A binder for this site has to reconcile two kinds of chemistry. On the helical surface of the target, an HTH domain-containing protein from Spirulina subsalsa, leucine, methionine and phenylalanine lie among glutamines and charged residues. Covering the nonpolar groups therefore risks stripping water from polar neighbours, which then need new partners.

The target sequence is: MNKKTRKTLVDITPRLMEFRSLPQKTQEELFPLLGAVAQSALQLIDLLESMGETTYEELAAQLGQNPQTISQKLHALIEGGYPIQLDERTAIAKTGRLRRTAKLL

The starting binder is a nanobody (VHH): QVQLVESGGGSVQAGGSLRLSCVASGDTDSIKTMGWFRQAPGKEREGVAALTKRTRAAYYADSVKGRFTVSLDNAKNTVYLQMNSLKPEDTALYYCAAVDGKVRKPLKAEDYGYWGQGTQVTVSA

This is the structural model for those sequences.
Amino acid sequence: MNKKTRKTLVDITPRLMEFRSLPQKTQEELFPLLGAVAQSALQLIDLLESMGETTYEELAAQLGQNPQTISQKLHALIEGGYPIQLDERTAIAKTGRLRRTAKLL
Amino acid sequence: QVQLVESGGGSVQAGGSLRLSCVASGDTDSIKTMGWFRQAPGKEREGVAALTKRTRAAYYADSVKGRFTVSLDNAKNTVYLQMNSLKPEDTALYYCAAVDGKVRKPLKAEDYGYWGQGTQVTVSA
Repeated sequence: MNKKTRKTLVDITPRLMEFRSLPQKTQEELFPLLGAVAQSALQLIDLLESMGETTYEELAAQLGQNPQTISQKLHALIEGGYPIQLDERTAIAKTGRLRRTAKLL
Repeated sequence: QVQLVESGGGSVQAGGSLRLSCVASGDTDSIKTMGWFRQAPGKEREGVAALTKRTRAAYYADSVKGRFTVSLDNAKNTVYLQMNSLKPEDTALYYCAAVDGKVRKPLKAEDYGYWGQGTQVTVSA
């Protein structure tokens, strides 16, 4: 994710929070009219809401992105004020690797 | 109060494509997630693809990623499954499903309360 896109995401995050407070049918109807940065962020937030606490790798797989891009988006959303909890110290998947996770608060 | 009707199944040779449709009717404004499931003879029903109506966020089983695409025409209350590069192992009865609440695991059937009758997909070698 380039620096310009990251800054845009930080800047629009309060508007994303307002958007998600709208009735669901309104969100469904307005979503196609939003810009690409907003749409991508709302899809990530939707995945977090439906999946609960999950790994960056799983989020990346579902969005067709790499885990580093997911990390950048999550940090931008947090910087912009979105209530997300990260656990970047998560140890030990079955493979013994440290797995970073995220969840909505 | 929600009825789901699938269509678009059929027979195709390996490598071919099919597009399934699922039309929802009734109290469709309450639906939050729609999904595609499949069941081959002697096997458990498995999730194939799912989509949230709010953001069109899509979920895919690993076995179909890159080959299948789920999409929504919200004005028609219709979800589609575009199936490309079909393989004999994709042969199954395909079901459309929907849920009016939150779904923690979109590819797991236990959260889905509305089901269609299914449409057969047969892929010959």

Numbering runs sequentially along each chain rather than following an antibody scheme. All structures and effects on binding here are inferred by computation, not measured.

The first mutant combines D29E in CDR1 with T55I in CDR2, and is predicted to be severely damaging. Originally, binder D29 forms a salt bridge with target K25, while T55 nestles among target F31, L42, Q43 and D46, hydrogen bonding to D46 and, through its backbone, to Q43. Isoleucine adds bulk and has no hydroxyl, and glutamate moves the charge outward. The mutant cannot be placed reliably on the target, however, and neither substitution can be blamed alone.

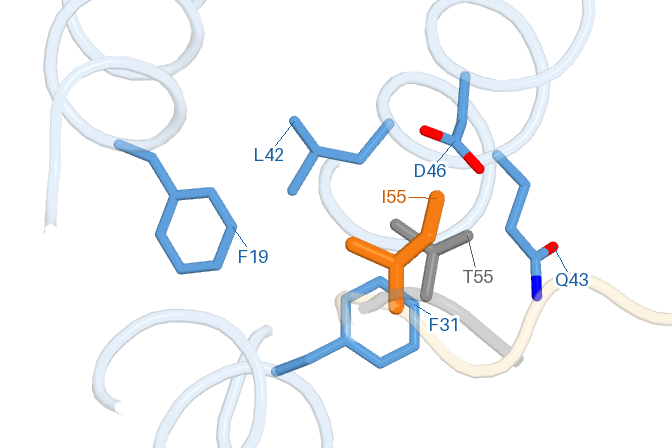
Binder T55I is shown with target F19, F31, L42, Q43 and D46, with the old side chain gray, the new one orange and the target residues blue. The close-ups each come from a single predicted structure, whose polar contacts are dashed; the discussion ignores those that don't recur across predictions.

A58T, in CDR2, is predicted to be tolerated, with no real gain. The alanine only grazes target Q62, and threonine finds no lasting partner, so this side chain probably contributes little. Binder Y59 loses its hydrogen bond to target S50 at no evident net cost. The starting design remains the running best.

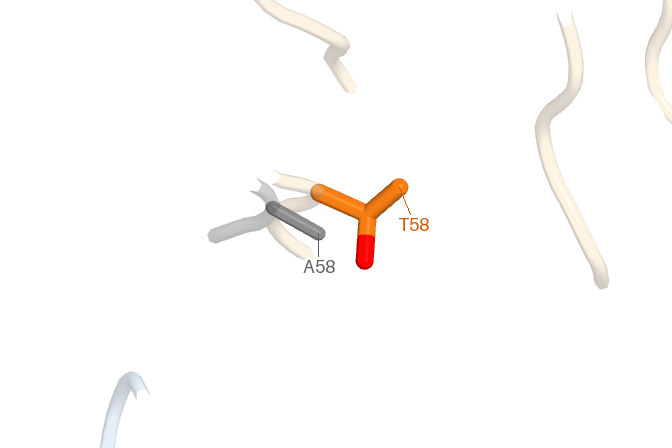
Binder A58T is shown with no target residue near enough to draw.

The CDR3 mutant P106L outperforms the starting design in silico. Proline makes only glancing contact with target S50, whereas leucine rests against both S50 and M51. Elsewhere, binder R54 gains contact with target Q24, and binder Y59 loses its bond to S50. The longer nonpolar side chain plausibly covers surface that proline cannot reach. P106L is carried forward.

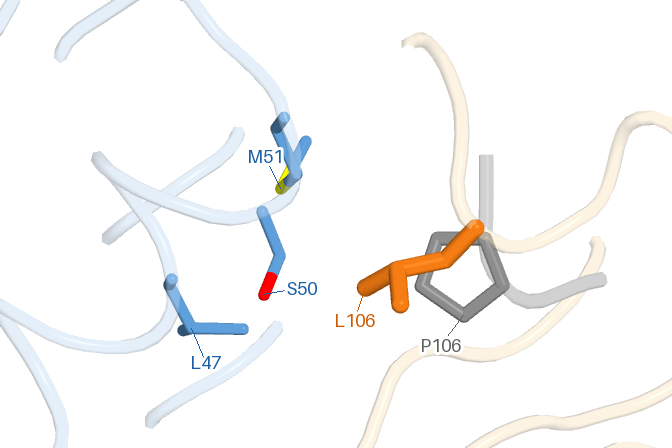
Binder P106L is shown beside target L47, S50 and M51.

With K105G added next door, the nanobody is predicted to bind much more tightly. The lysine has no persistent partner on the target, but glycine forms a main-chain hydrogen bond with the backbone of target S50. Glycine's conformational freedom may let CDR3 settle closer to the helix. This double mutant becomes the running best.

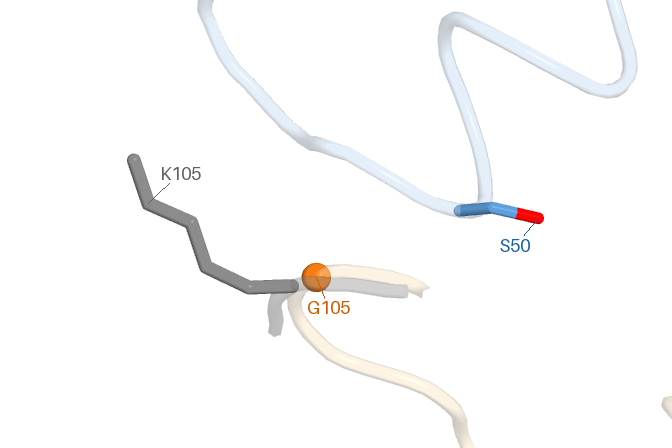
Binder K105G is shown with target S50.

R54Q, in CDR2, is predicted to be strongly damaging. Despite lying near the positive target R20, the arginine forms salt bridges with target D46 and E49 and leans on Q24 and Q27. Glutamine keeps the Q24 contact and hydrogen bonds to R20, but gives up both bridges, and the backbone bond to target S50 moves from binder G105 to V103. Pairing with the acids appears to outweigh the nearby repulsion, and R54 stays.

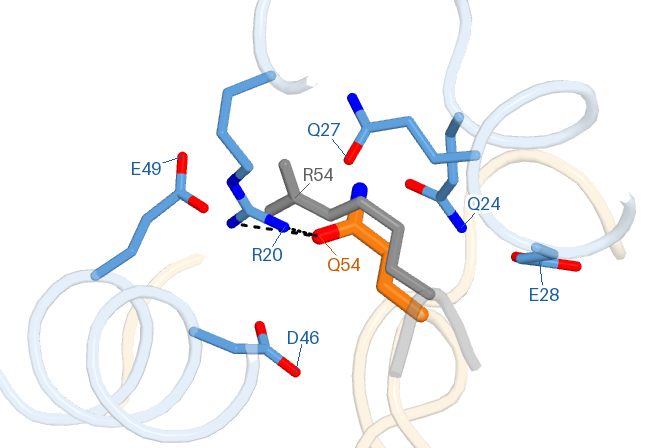
Binder R54Q is shown among target R20, Q24, Q27, E28, D46 and E49.

In CDR1, T33H underperforms the running best in silico and is set aside. Threonine makes no consistent target contact, and histidine merely brushes target S50. Meanwhile, binder R54 loses its salt bridge to target D46 and its contact with Q27, suggesting that in this background the ring disturbs its surroundings for little return.

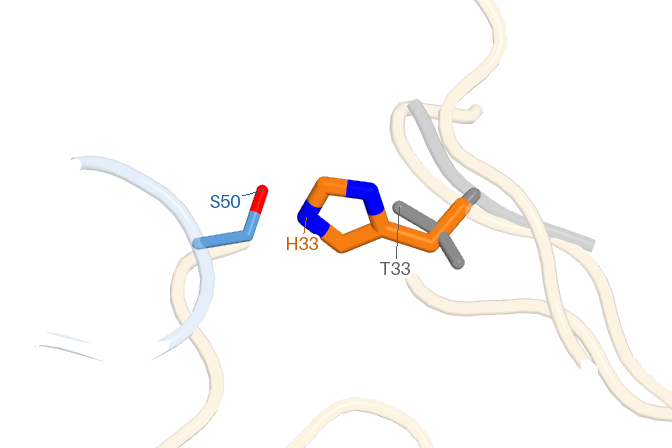
Binder T33H is shown near target S50.

The CDR2 mutant Y59R is predicted to bind far more weakly. In the running best, the tyrosine lies against target M51. Arginine instead meets target Q62 and forms a salt bridge with target E58, while binder L106 loses contact with target S50 and the backbone bond to that serine passes from G105 to V103. The new charge pair apparently cannot compensate for the lost aromatic packing and the altered CDR3 contacts, so tyrosine is kept.

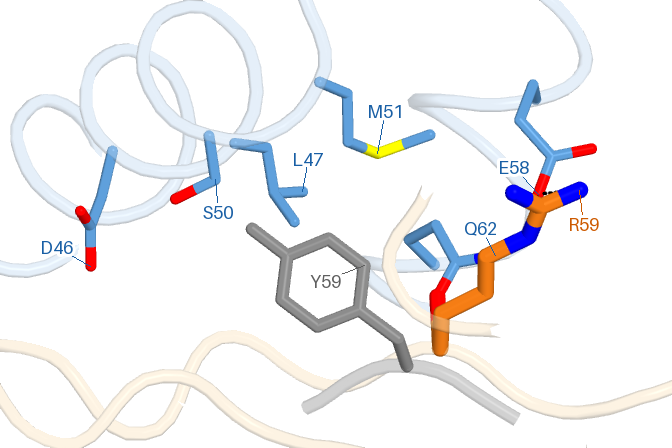
Binder Y59R is shown with target D46, L47, S50, M51, E58 and Q62.

Pairing T33H with the CDR2 substitution A57L is predicted to be advantageous. Where alanine reaches only target Q43, leucine also meets L47 and L63, and binder H33 now hydrogen bonds to target S50. Binder R56 gains contact with target F31, and binder K102 bonds to the backbone of target E49. Binder D29 trades its salt bridge with target K25 for a backbone bond to Q24, and binder T52 loses its bond to target D46. Since T33H alone underperforms in the same background, leucine probably makes the difference by covering the nonpolar patch, though the histidine may help once leucine is present. Both substitutions join the running best.

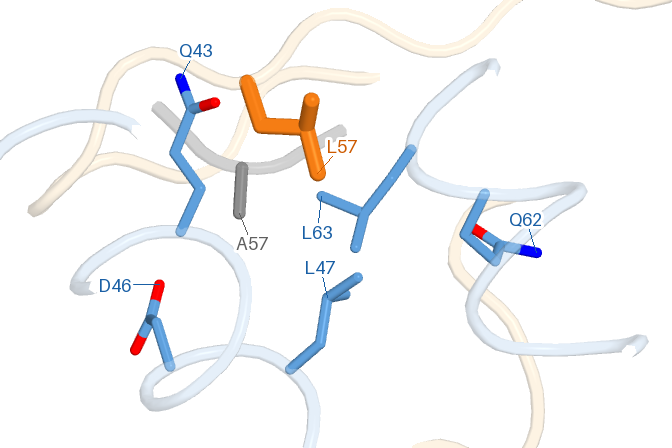
Binder A57L is shown with target Q43, D46, L47, Q62 and L63.

T55K, in CDR2, underperforms by a wide margin in silico and is dropped. Threonine fits against target F31, L42, Q43 and D46, with hydrogen bonds to Q43 and D46. Lysine holds none of these contacts, and the whole nanobody shifts, losing the CDR1 backbone bonds to target Q24. A positive charge might seem suited to D46, but the space is probably too tight for so long a side chain.

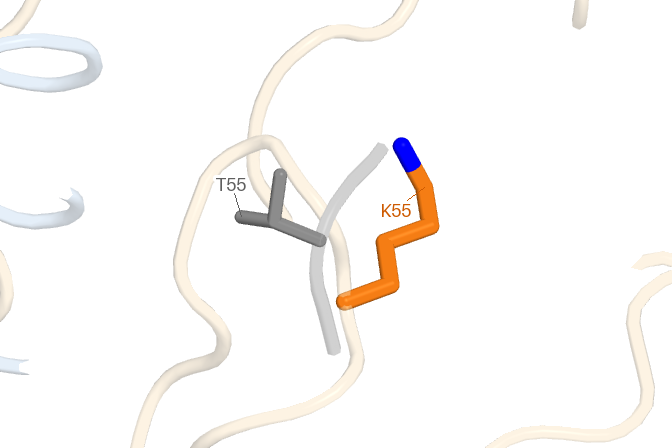
Binder T55K is shown with the old binder superimposed on the new pose and no target residue close enough to draw.

The CDR1 substitution S30D leaves predicted binding essentially unchanged. Serine and aspartate both just skim target Q24, so the added charge seems to have little to interact with. The running best keeps serine.

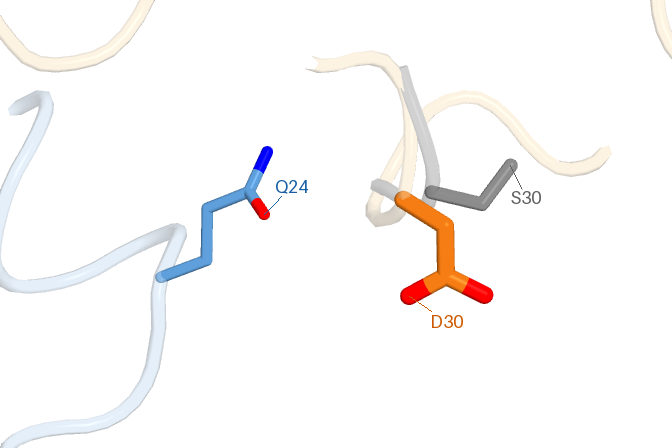
Binder S30D is shown beside target Q24.

R54Y is predicted to weaken binding greatly. In the running best, this CDR2 arginine touches and hydrogen bonds to target Q24 and pairs with E49. Tyrosine lies against target Q24 and E28 but cannot form a salt bridge. Binder K32 picks up E49 without rescuing the mutant. As with glutamine, a neutral side chain seems a poor replacement here, and arginine is retained.

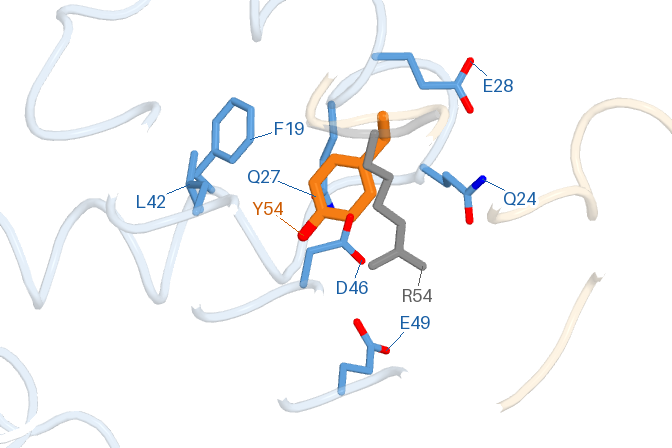
Binder R54Y is shown among target F19, Q24, Q27, E28, L42, D46 and E49.

H33W, in CDR1, is predicted to be highly damaging and is not kept. Like histidine, tryptophan hydrogen bonds to target S50, and it adds packing against L47 and S50. Binder K102 and V103 also gain contact with that serine. These contacts do not explain the result, although the larger ring may be hard to accommodate.

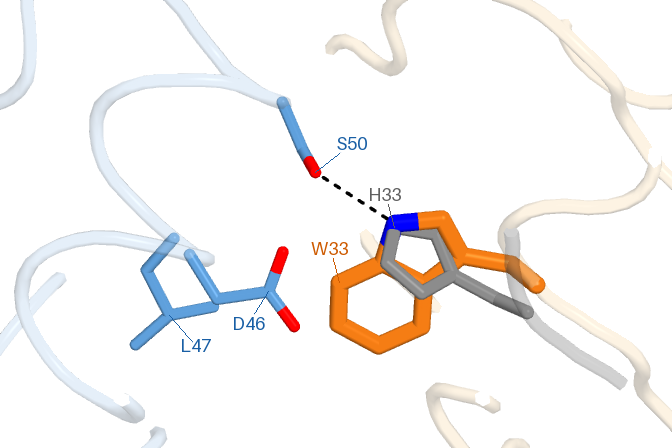
Binder H33W is shown with target D46, L47 and S50.

The CDR2 mutant T52R falls far short of the running best in silico. Threonine sits at the fringe of target D46, while arginine reaches to target L47 and bonds to S50 without pairing with the acid. CDR3 gains contacts around target S50 and M51, but binder Y59, K102 and L106 lose their holds on target Q62, E49 and L47, respectively. The long side chain probably displaces useful neighbours, and threonine stays.

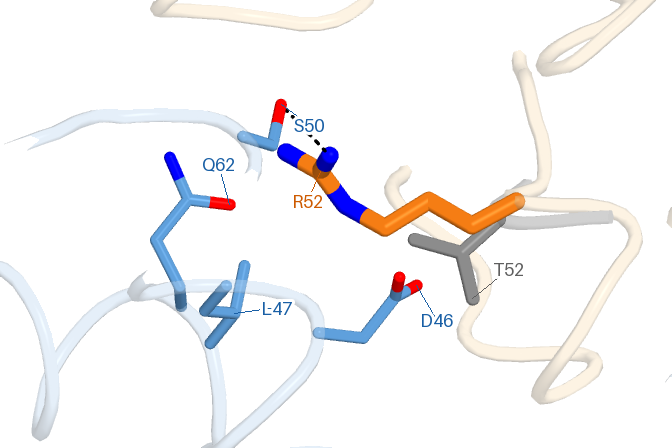
Binder T52R is shown with target D46, L47, S50 and Q62.

Together, D29Y in CDR1 and T52A in CDR2 are predicted to be tolerated. Tyrosine preserves the backbone bond to target Q24 and adds packing against K25 and E28, while alanine, like threonine, scarcely reaches target D46. Against that, binder H33 and T55 lose their bonds to target S50 and D46, and binder R56 leaves target F31. Gains and losses may cancel, and neither substitution is carried forward.

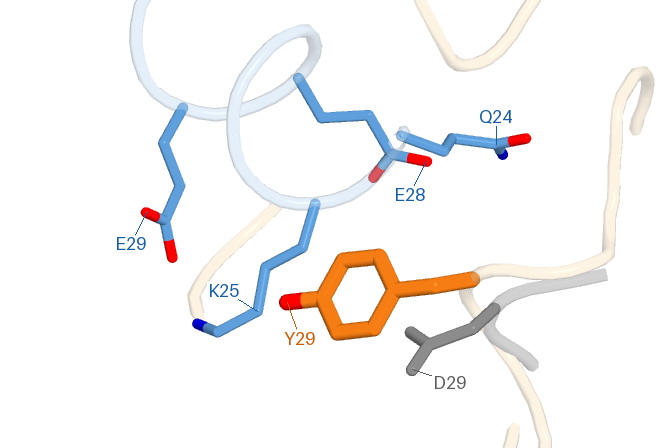
Binder D29Y is shown with target Q24, K25, E28 and E29.

I31P, in CDR1, performs about as well as the running best in silico and is not adopted. The backbone hydrogen bond to target Q24 survives, and binder V103 gains packing against target S50. Proline has no amide hydrogen, so the bond to Q24 presumably uses its carbonyl oxygen.

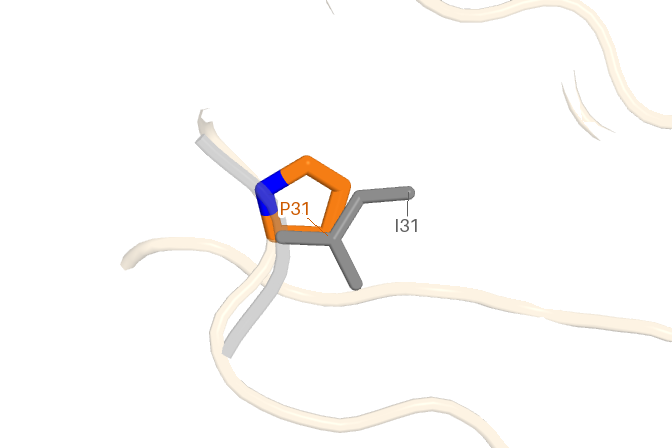
Binder I31P is shown without target residues, none being close enough to draw.

At the same position, I31T is predicted to be neutral. Threonine makes the same backbone bond to target Q24 as isoleucine, which supports the view that the main chain does the work here. The running best is unchanged.

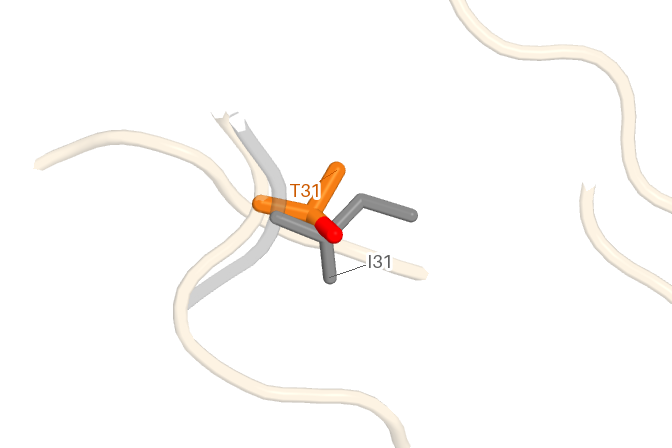
Binder I31T is shown with no target residue in drawing range.

R56K, in CDR2, makes little difference to predicted binding. Lysine lies against target F31 as arginine does, and adds a bond to the backbone of target E28, while binder framework residue N74 loses its own bond to E28. Either long, basic side chain seems able to cover the ring, and arginine remains.

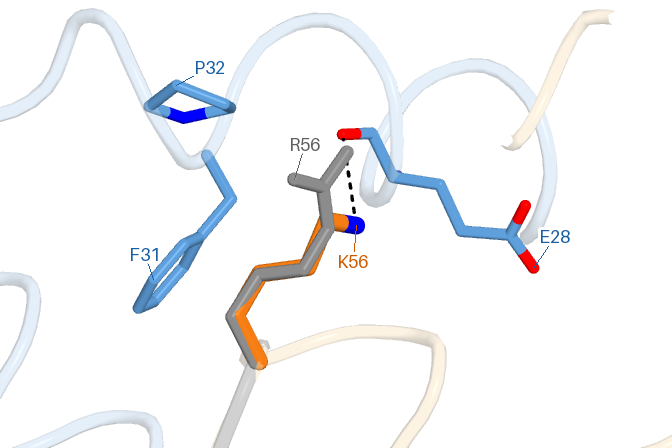
Binder R56K is shown with target E28, F31 and P32.

With L106G in CDR3, the nanobody is predicted to bind much more weakly. Leucine by now rests against target L47 and Q62, whereas glycine hardly reaches S50. Binder H33 loses its bond to target S50 and binder K53 its salt bridge to target E28, although binder D29 and T52 regain their earlier polar contacts. Together with the proline comparison, this suggests that the position needs a substantial nonpolar side chain, and leucine is kept.

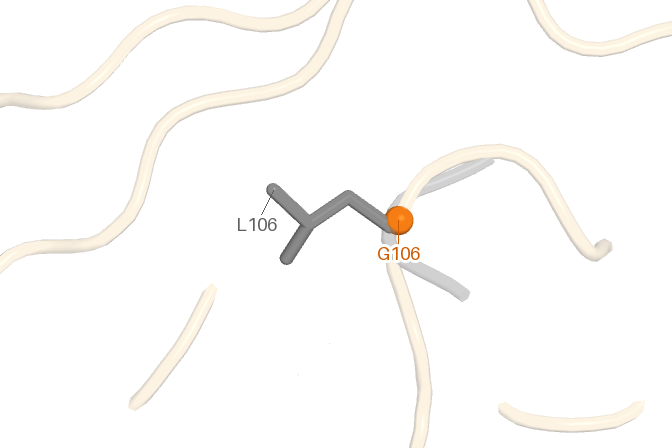
Binder L106G is shown with the old binder overlaid on the new pose and no target residue near enough to draw.

The best design overall carries T33H, A57L, K105G and P106L. Its interface is confidently modelled, and it far outperforms the starting nanobody in silico.

Its sequence is: QVQLVESGGGSVQAGGSLRLSCVASGDTDSIKHMGWFRQAPGKEREGVAALTKRTRLAYYADSVKGRFTVSLDNAKNTVYLQMNSLKPEDTALYYCAAVDGKVRGLLKAEDYGYWGQGTQVTVSA

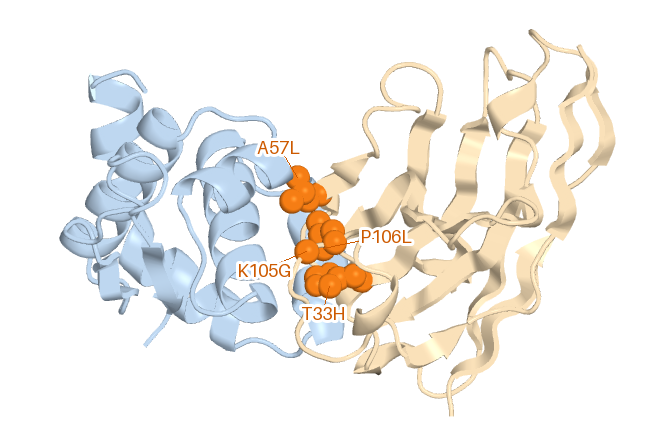
The whole final complex is shown with the target pale blue, the binder pale orange and the side chains that differ from the start as orange spheres.

For this target, the predictions favor a CDR2 that serves both the acidic and the nonpolar surface. That means a compact threonine at binder position 55 against target F31, L42, Q43 and D46, an arginine at 54 to pair with target E49, a leucine at 57 over target L47 and L63, and a tyrosine at 59 near target Q62. In CDR3, they favor leucine at 106 against target L47 and Q62, and glycine at 105 in a loop whose backbone bonds to target S50, through V103 in the final design. Histidine at binder position 33 also bonds to S50, but is supported only alongside L57.

Binder positions 30, 31 and 58 accept the substitutions tried, and 56 accepts lysine. The predictions argue against removing the charge at 54, stripping the side chain from 106, putting tryptophan at 33, or placing long basic residues at 52, 55 or 59, even where an acid on the target lies close by.